The target is the sporulation protein YabP from Bacillota, possibly a single domain of it.

Target sequence: MEQKKTTGHSLTLCDREKLTLTGVTDVDAFNEEEITVITDFGELTVKGELLHVEALDLECGSMQITGKVTALFYTQHREGGGLFGRLFHG

Starting minibinder sequence: SSKLRKFKRTLKNIEKIIKKLERYARKSKRAQRIIKRVLDLIEELLELDEIDEELKEKLIRNMEEMAEAFKEVGERNAVSILETQIEKLKAMQ

Backbone model:
Amino acid sequence: MEQKKTTGHSLTLCDREKLTLTGVTDVDAFNEEEITVITDFGELTVKGELLHVEALDLECGSMQITGKVTALFYTQHREGGGLFGRLFHG
Amino acid sequence: SSKLRKFKRTLKNIEKIIKKLERYARKSKRAQRIIKRVLDLIEELLELDEIDEELKEKLIRNMEEMAEAFKEVGERNAVSILETQIEKLKAMQ
Repeated sequence: MEQKKTTGHSLTLCDREKLTLTGVTDVDAFNEEEITVITDFGELTVKGELLHVEALDLECGSMQITGKVTALFYTQHREGGGLFGRLFHG
Repeated sequence: SSKLRKFKRTLKNIEKIIKKLERYARKSKRAQRIIKRVLDLIEELLELDEIDEELKEKLIRNMEEMAEAFKEVGERNAVSILETQIEKLKAMQ
């Protein structure tokens, strides 16, 4: 059985040039300078130069990015406003 | 059937991607029109109780036209993302 369910999220960066991601549930932005990836563990921002999406499969949750990667960071998942969104808006 | 359910799950994922691509079509009225047709075809397929192969092939052709439209305006990431989805649909025969 092909594993479709994402039980986690991983990030592998080789030579600051090839980025392989698992556990991708959505994407938001994909410019040559910035790509934003949604995971169950947060929103990943990839900063760089000449960033290119080589592959994207949301069913498997896989993504491959090439280019010069200069920064990687996570921010809080924003859907529904997180904890405060649930408390205020129901 | 499990084939129908997997097909619809794939279509829903593709629909999410196509909607994200709309922002990259602002410089091309051709791309904007094709995106609308692609989204309409996806919704039509999602409403059926079987996989309509003729409608699926029409979706693939329109997605290929969409990729060509993005290529004309230099949106390289939109092109490669679409091509990945097209290949996934073609493999689901």

All the structures and outcomes described here were predicted by computation, and none was measured.

The first design combined R9H and Y24W, both in the binder's helix 1, and it ranked lower than the starting sequence. Arg9 had formed a salt bridge with the target's Glu59, whereas histidine, shorter and mostly uncharged, only rested against it. Tyr24 had lain against the target's Phe30 and hydrogen bonded to its backbone. Tryptophan touched both Ala29 and Phe30 but made no such bond, and the binder's Asn77 also lost its bond to that backbone. The extra ring surface may have been poor compensation for these polar contacts, though either substitution could have been responsible. The starting sequence remained the baseline.

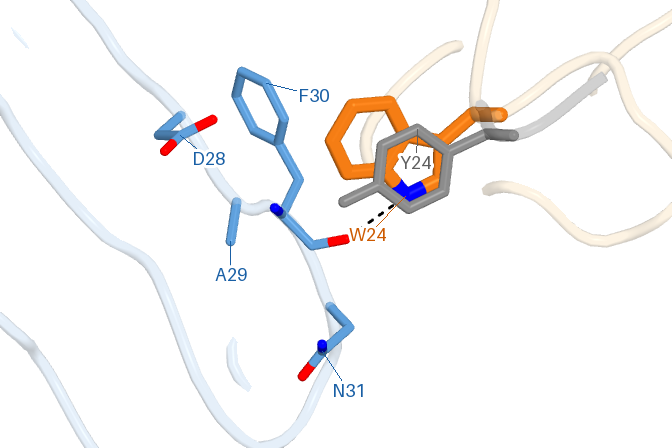
Y24W beside the target's Asp28, Ala29, Phe30 and Asn31, with the old side chain in gray, the new one in orange and target residues in blue. Each close-up shows one of several predicted models, with close polar atoms joined by dashes; the text goes by what most predictions agree on, which may be fewer bonds.

K20Y in helix 1, together with S80N in helix 4, scored far below the baseline. The binder's Lys20 had only grazed the target's Asp26, Val27, Asp28 and Phe30, while Ser80 had hydrogen bonded to the backbone of the target's Val53. The variant could not be placed on the target with confidence, so there were no new contacts to interpret. Both replacements were bulkier, which makes crowding plausible, but their effects could not be separated. Neither was kept.

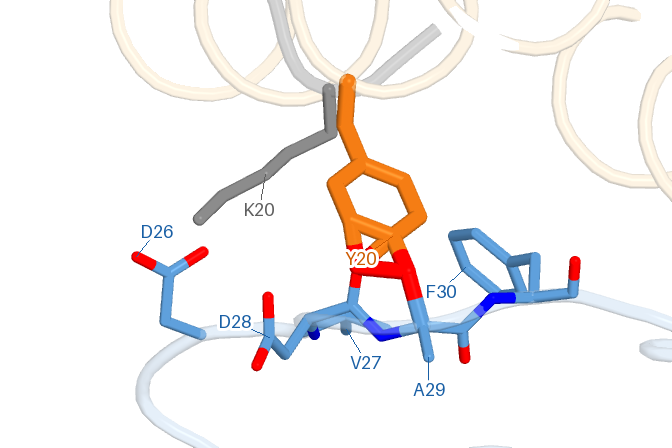
K20Y with the target's residues Asp26 through Phe30.

K6H, near the beginning of helix 1, was predicted to be harmless but brought no gain. The binder's Lys6 had made a salt bridge with the target's Glu59, and histidine offered a hydrogen bond to the same residue. A polar partner seemed to serve about as well as a charged one here. The baseline kept its lysine.

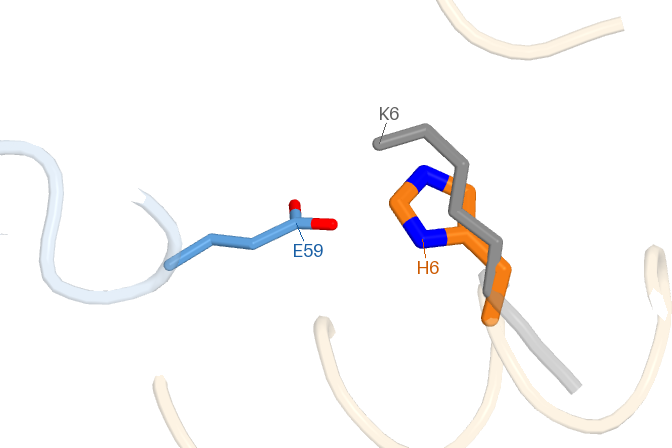
K6H and the target's Glu59.

With T10V, also in helix 1, the design ranked higher. The binder's Thr10 had hydrogen bonded to the target's Glu59, and valine, similar in shape but with a methyl in place of the hydroxyl, made only faint contact with it. Those contacts do not explain the gain, although a bond to a loop glutamate may be worth little when water can supply the same thing. This design became the baseline.

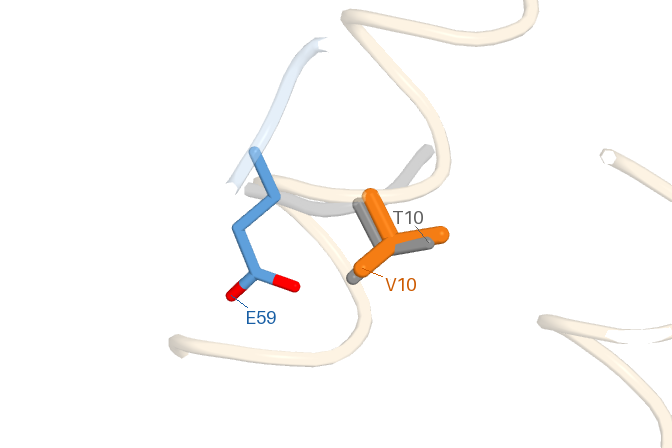
T10V next to the target's Glu59.

The helix 4 pair N77L and T84V was predicted to be very harmful. The binder's Asn77 had hydrogen bonded to the backbone of the target's Phe30, Leu51 and Val53, and to His52 as well. Leucine lay against Phe30, Asn31, Ile35, His52 and Val53, but its side chain could neither donate nor accept a hydrogen bond. At binder position 84, threonine had touched the target's Ala55, and valine touched both Glu54 and Ala55. Losing the asparagine's network looked like the likelier cause, though this design did not isolate it. Both substitutions were dropped.

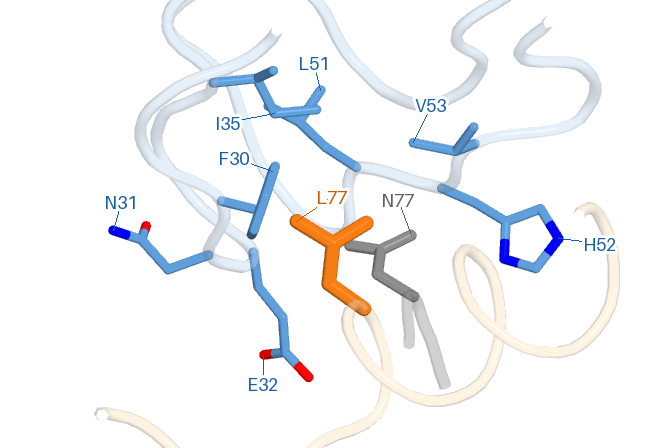
N77L among the target's Phe30, Asn31, Ile35, Leu51, His52 and Val53.

I17M scored below the baseline. The binder's Ile17, in helix 1, had nestled against the target's Leu56 and Leu58, and methionine reached the same leucines. Elsewhere in the binder, Ile81 gained contact with the target's Leu56, while Lys20 lost a hydrogen bond to the backbone of the target's Val27. Since both side chains are hydrophobic, the difference may have been one of shape, with compact, branched isoleucine seating the helix better than a long, flexible chain. Isoleucine stayed.

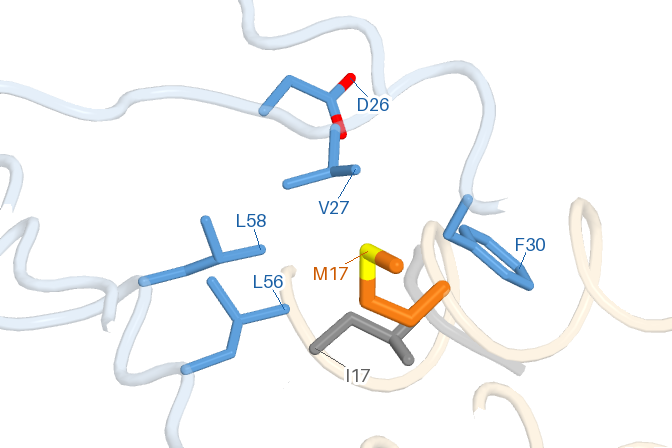
I17M with the target's Asp26, Val27, Phe30, Leu56 and Leu58.

I18A, one position along, was predicted to be helpful. Neither isoleucine nor alanine had any consistent contact with the target, so the effect was presumably indirect. The binder's Ile81 came to rest on the target's Leu56, while its Lys16 lost a salt bridge with Asp26, Lys20 lost contact with Val27, and Arg76 with His52. These mixed shifts give no clear explanation. Alanine is small and favors helices, and it may have let the binder's helices settle differently. It was carried forward along with Val10.

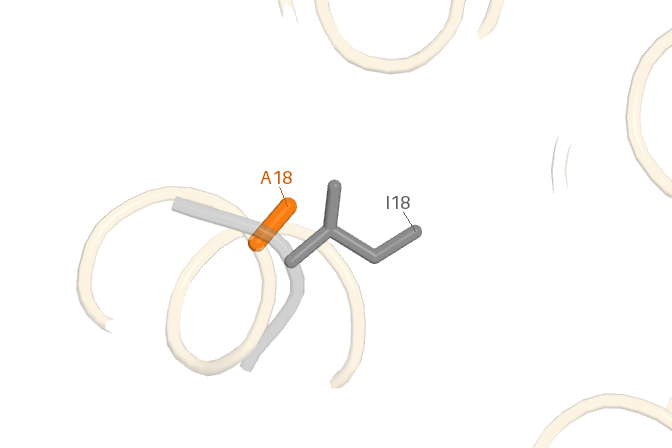
I18A, with no target residue near enough to be drawn.

Making L21F in helix 1 and A78T in helix 4 left the ranking about where it was. Phenylalanine at binder position 21 leaned on the target's Phe30, as leucine had, and threonine at 78 skimmed that residue as lightly as alanine had. The larger side chains apparently fitted without adding anything useful, although opposing effects could have cancelled. The baseline was unchanged.

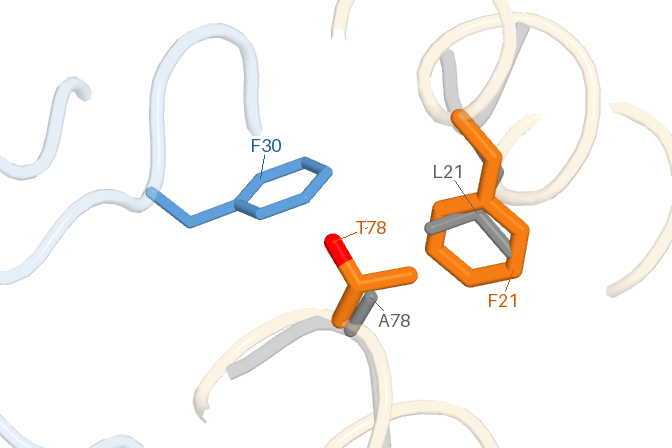
L21F and A78T around the target's Phe30.

S80D, in helix 4, ranked far lower. The binder's Ser80 had hydrogen bonded to the backbone of the target's Val53, but aspartate merely brushed His52 and Val53. The binder's Arg76 picked up contacts with the target's His52, and Lys88 with Asp57, while Ile81 lost its contact with Leu56. Serine's small hydroxyl can both donate and accept, whereas a carboxylate only accepts and is costly to remove from water. A need for a small polar group here would also fit the earlier result with S80N, and serine was retained.

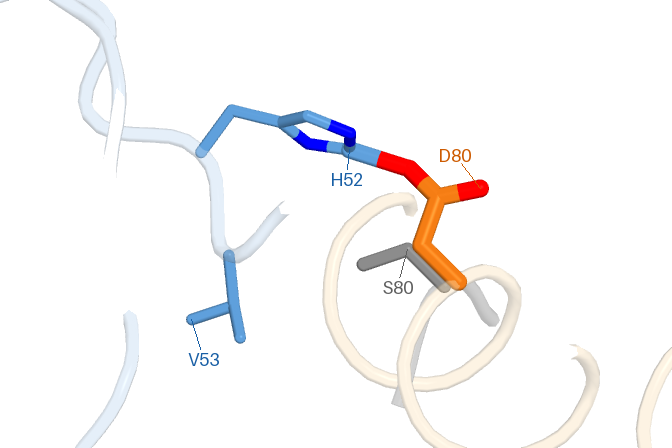
S80D facing the target's His52 and Val53.

The design carrying I17Y scored well below the baseline, by a large margin. In place of the binder's Ile17 sitting against the target's Leu56 and Leu58, there was no reliably predicted binding arrangement at all. A rigid ring with a polar tip probably could not occupy the space that isoleucine filled. As with methionine, this pointed to a site particular about shape, and the substitution was discarded.

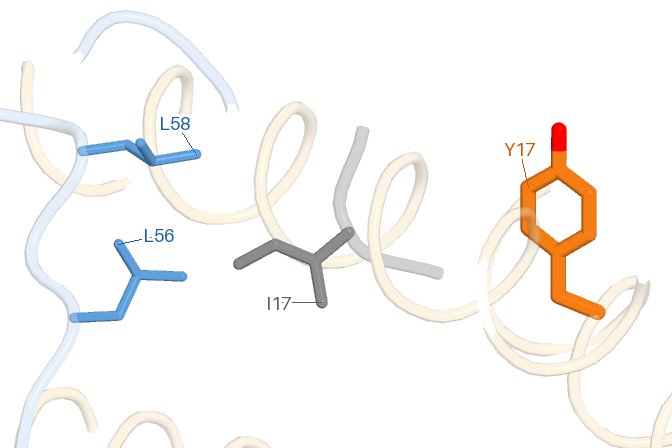
I17Y, with the variant overlaid on the earlier design's pose, near the target's Leu56 and Leu58.

R23M, in helix 1, was predicted to be harmful. The binder's Arg23 had lain along the target's Asp28, forming a salt bridge with it and a hydrogen bond to its backbone. Methionine, long but uncharged, held no lasting contact with the target. The binder's Lys20 took up a salt bridge with Asp28, which apparently was not enough, and Ile81 again parted from the target's Leu56. This acidic strand seemed to call for arginine's charge and hydrogen bond donors, and Arg23 remained.

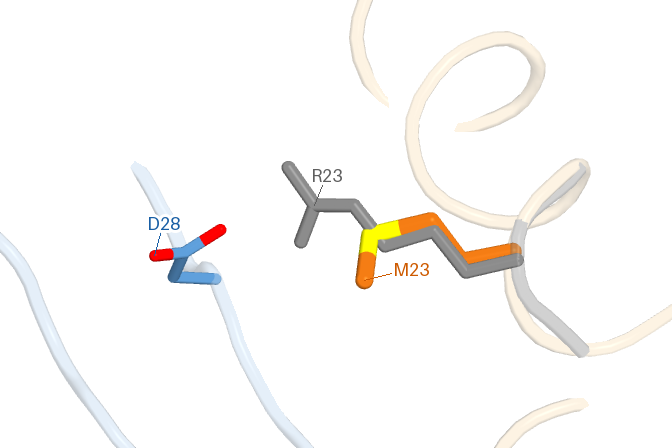
R23M opposite the target's Asp28.

R9N made no appreciable difference to the ranking. In the model of this baseline, the binder's Arg9 had hydrogen bonded to the target's Gln3 instead of pairing with Glu59, and asparagine only just reached Glu59. An arginine that switches partners between models and can be replaced at little cost is probably peripheral. That also suggested, without proving it, that Y24W had been the costlier half of the first design. The substitution was not adopted.

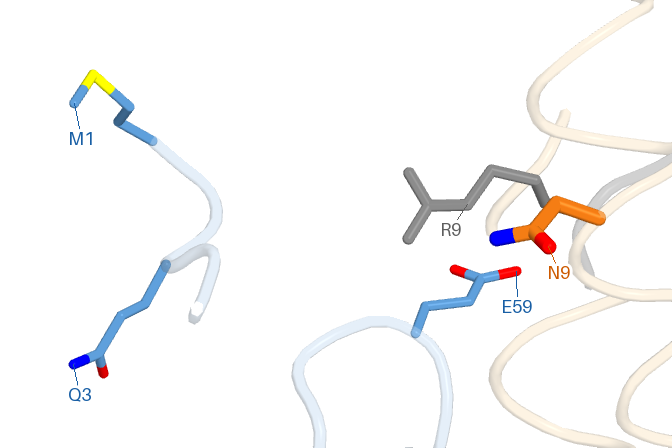
R9N with the target's Met1, Gln3 and Glu59.

R76S and N77D, neighbors in helix 4, together ranked far below the baseline. The binder's Arg76 had formed a salt bridge with the target's Glu32, while serine made only glancing contact with His52. Aspartate at 77 kept asparagine's hydrogen bonds to the target's His52 and the Val53 backbone, but lost those to the backbone of Phe30 and Leu51, as might be expected once the amide's donor group is gone. The binder's Ser80 also lost its bond to Val53, and Arg23 its salt bridge with Asp28. Both substitutions made the binder more negative against an acidic surface, so either may have contributed. Neither went forward.

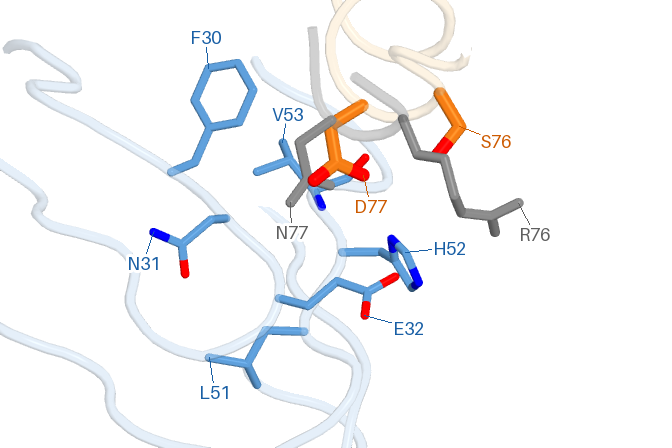
N77D and R76S with the target's Phe30, Asn31, Glu32, Leu51, His52 and Val53.

On its own, N77L ranked lower. Leucine touched the target's Phe30, Ile35 and His52, but the hydrogen bonds that the binder's Asn77 had made to Phe30, Leu51, His52 and Val53 disappeared. Helix 1 felt the change too, as Arg23 lost its bond to the backbone of the target's Asp28. Taken with the aspartate design, this suggested that the site needs an amide that both donates and accepts. The drop was smaller than with T84V included, although the baseline had changed in between. Asn77 was kept.

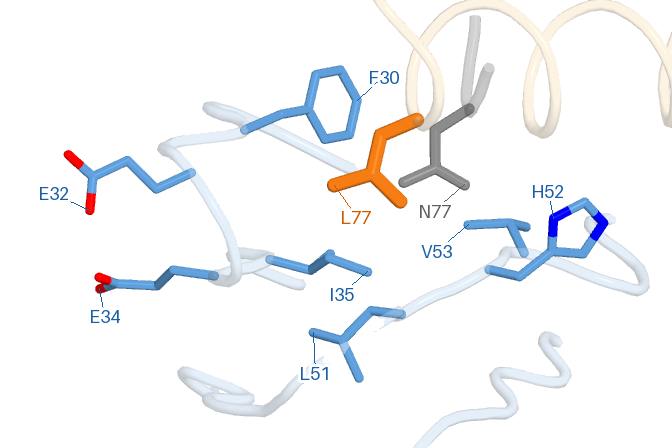
N77L surrounded by the target's Phe30, Glu32, Ile35, Leu51, His52 and Val53.

L21M scored above the baseline. Like leucine, methionine at this helix 1 position rested against the target's Phe30, and the only other change was that the binder's Ile17 lost touch with the target's Leu56. The contacts therefore leave the gain unexplained. Leucine, phenylalanine and methionine all reached Phe30, and flexible methionine may simply have molded best to the ring. Met21 joined Val10 and Ala18 in the new baseline.

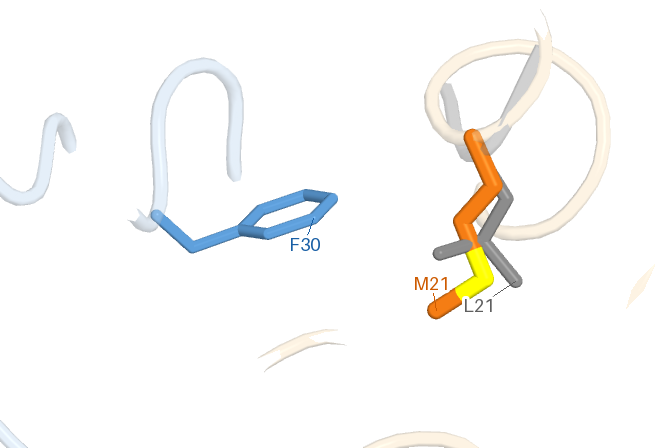
L21M against the target's Phe30.

I17H was predicted to be highly harmful. The binder's Ile17 had still been in contact with the target's Leu58, and with histidine the prediction settled on no trustworthy docking position. A flat, polar ring is a poor match for a leucine surface. Methionine, tyrosine and histidine had now all ranked lower here, the rings by far the most, consistent with a need for a compact aliphatic side chain. The baseline stood.

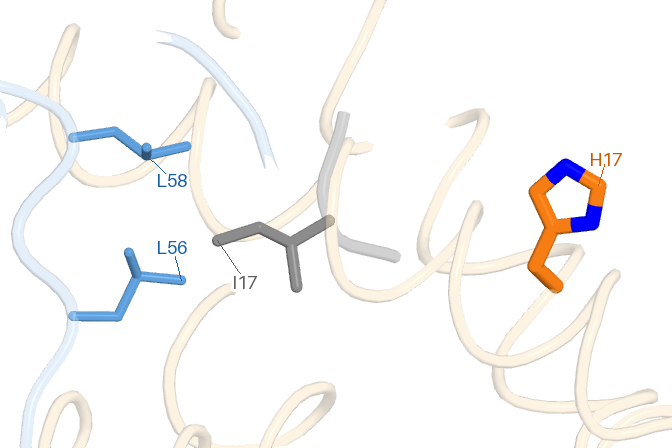
I17H, superimposed on the pose of the earlier design, beside the target's Leu56 and Leu58.

Combining K16R in helix 1 with A78P in helix 4 gave a design that ranked higher. Like Lys16 before it, the binder's Arg16 hydrogen bonded to the backbone of the target's Thr25 and lay against Asp26, but it added a salt bridge with that aspartate. Proline at 78 pressed against the target's Phe30, which alanine had hardly reached, while the binder's Ile81 lost contact with the target's Leu56. Arginine's broad charged group suits a carboxylate, and proline's ring offers nonpolar surface, though it can also disturb a helix. Either or both could account for the gain, and both were kept.

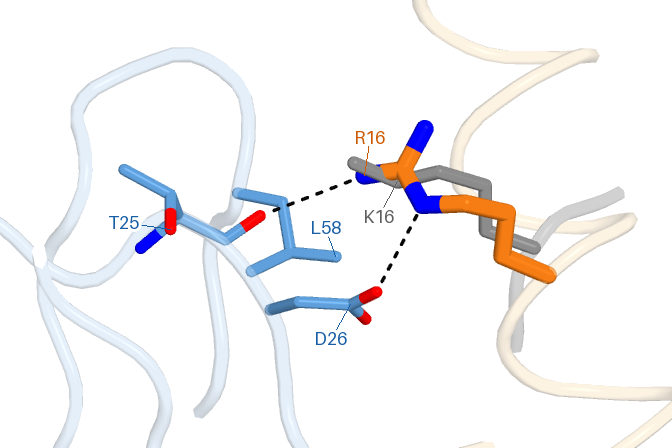
K16R with the target's Thr25, Asp26 and Leu58.

That design was the best overall. It carried T10V, K16R, I18A, L21M and A78P, ranked far higher than the starting sequence, and had a confidently predicted interface.

Final sequence: SSKLRKFKRVLKNIERIAKKMERYARKSKRAQRIIKRVLDLIEELLELDEIDEELKEKLIRNMEEMAEAFKEVGERNPVSILETQIEKLKAMQ

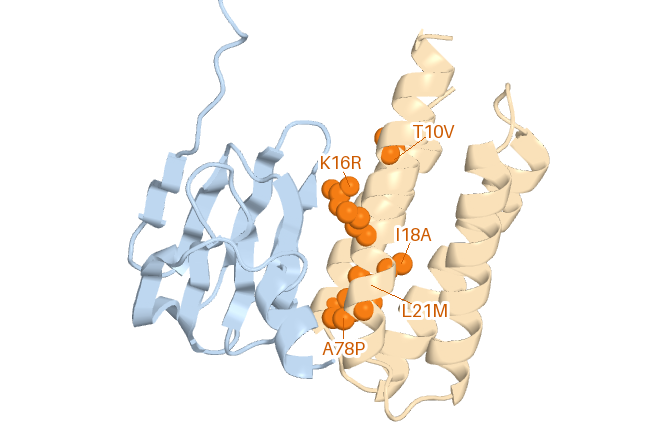
The whole final complex, with the target in pale blue, the binder in pale orange and the side chains that differ from the start as orange spheres.

For this target, the predictions favor a binder whose helices 1 and 4 cover a hydrophobic patch while satisfying the strand backbone on either side of it. On helix 4, that means an amide at position 77 bonding to the backbone of the target's Phe30, Leu51 and Val53, and a small hydroxyl at 80 for Val53. The binder's Tyr24, Thr84 and Gln85 supplied further backbone bonds to the target's Phe30 and Leu56, though none was tested alone. The favored nonpolar contacts are isoleucine at 17 against the target's Leu58 and methionine at 21 against Phe30, with the binder's Pro78 and Ile81 also meeting Phe30.

Around that patch, the models favor positive side chains facing the target's acids: Arg16 and Lys20 at Asp26, Arg23 at Asp28, Arg76 at Glu32, and Lys88 at Asp57 and Glu59. Of these, Arg23 has the most direct support. Binder positions 6 and 9 appear more forgiving, while valine at 10 and alanine at 18 are preferred for reasons the contacts leave open. The predictions argue against rings or methionine at 17, aspartate at 80, removing the charge at 23, and trading the hydrogen bonds of Asn77 for hydrophobic contact.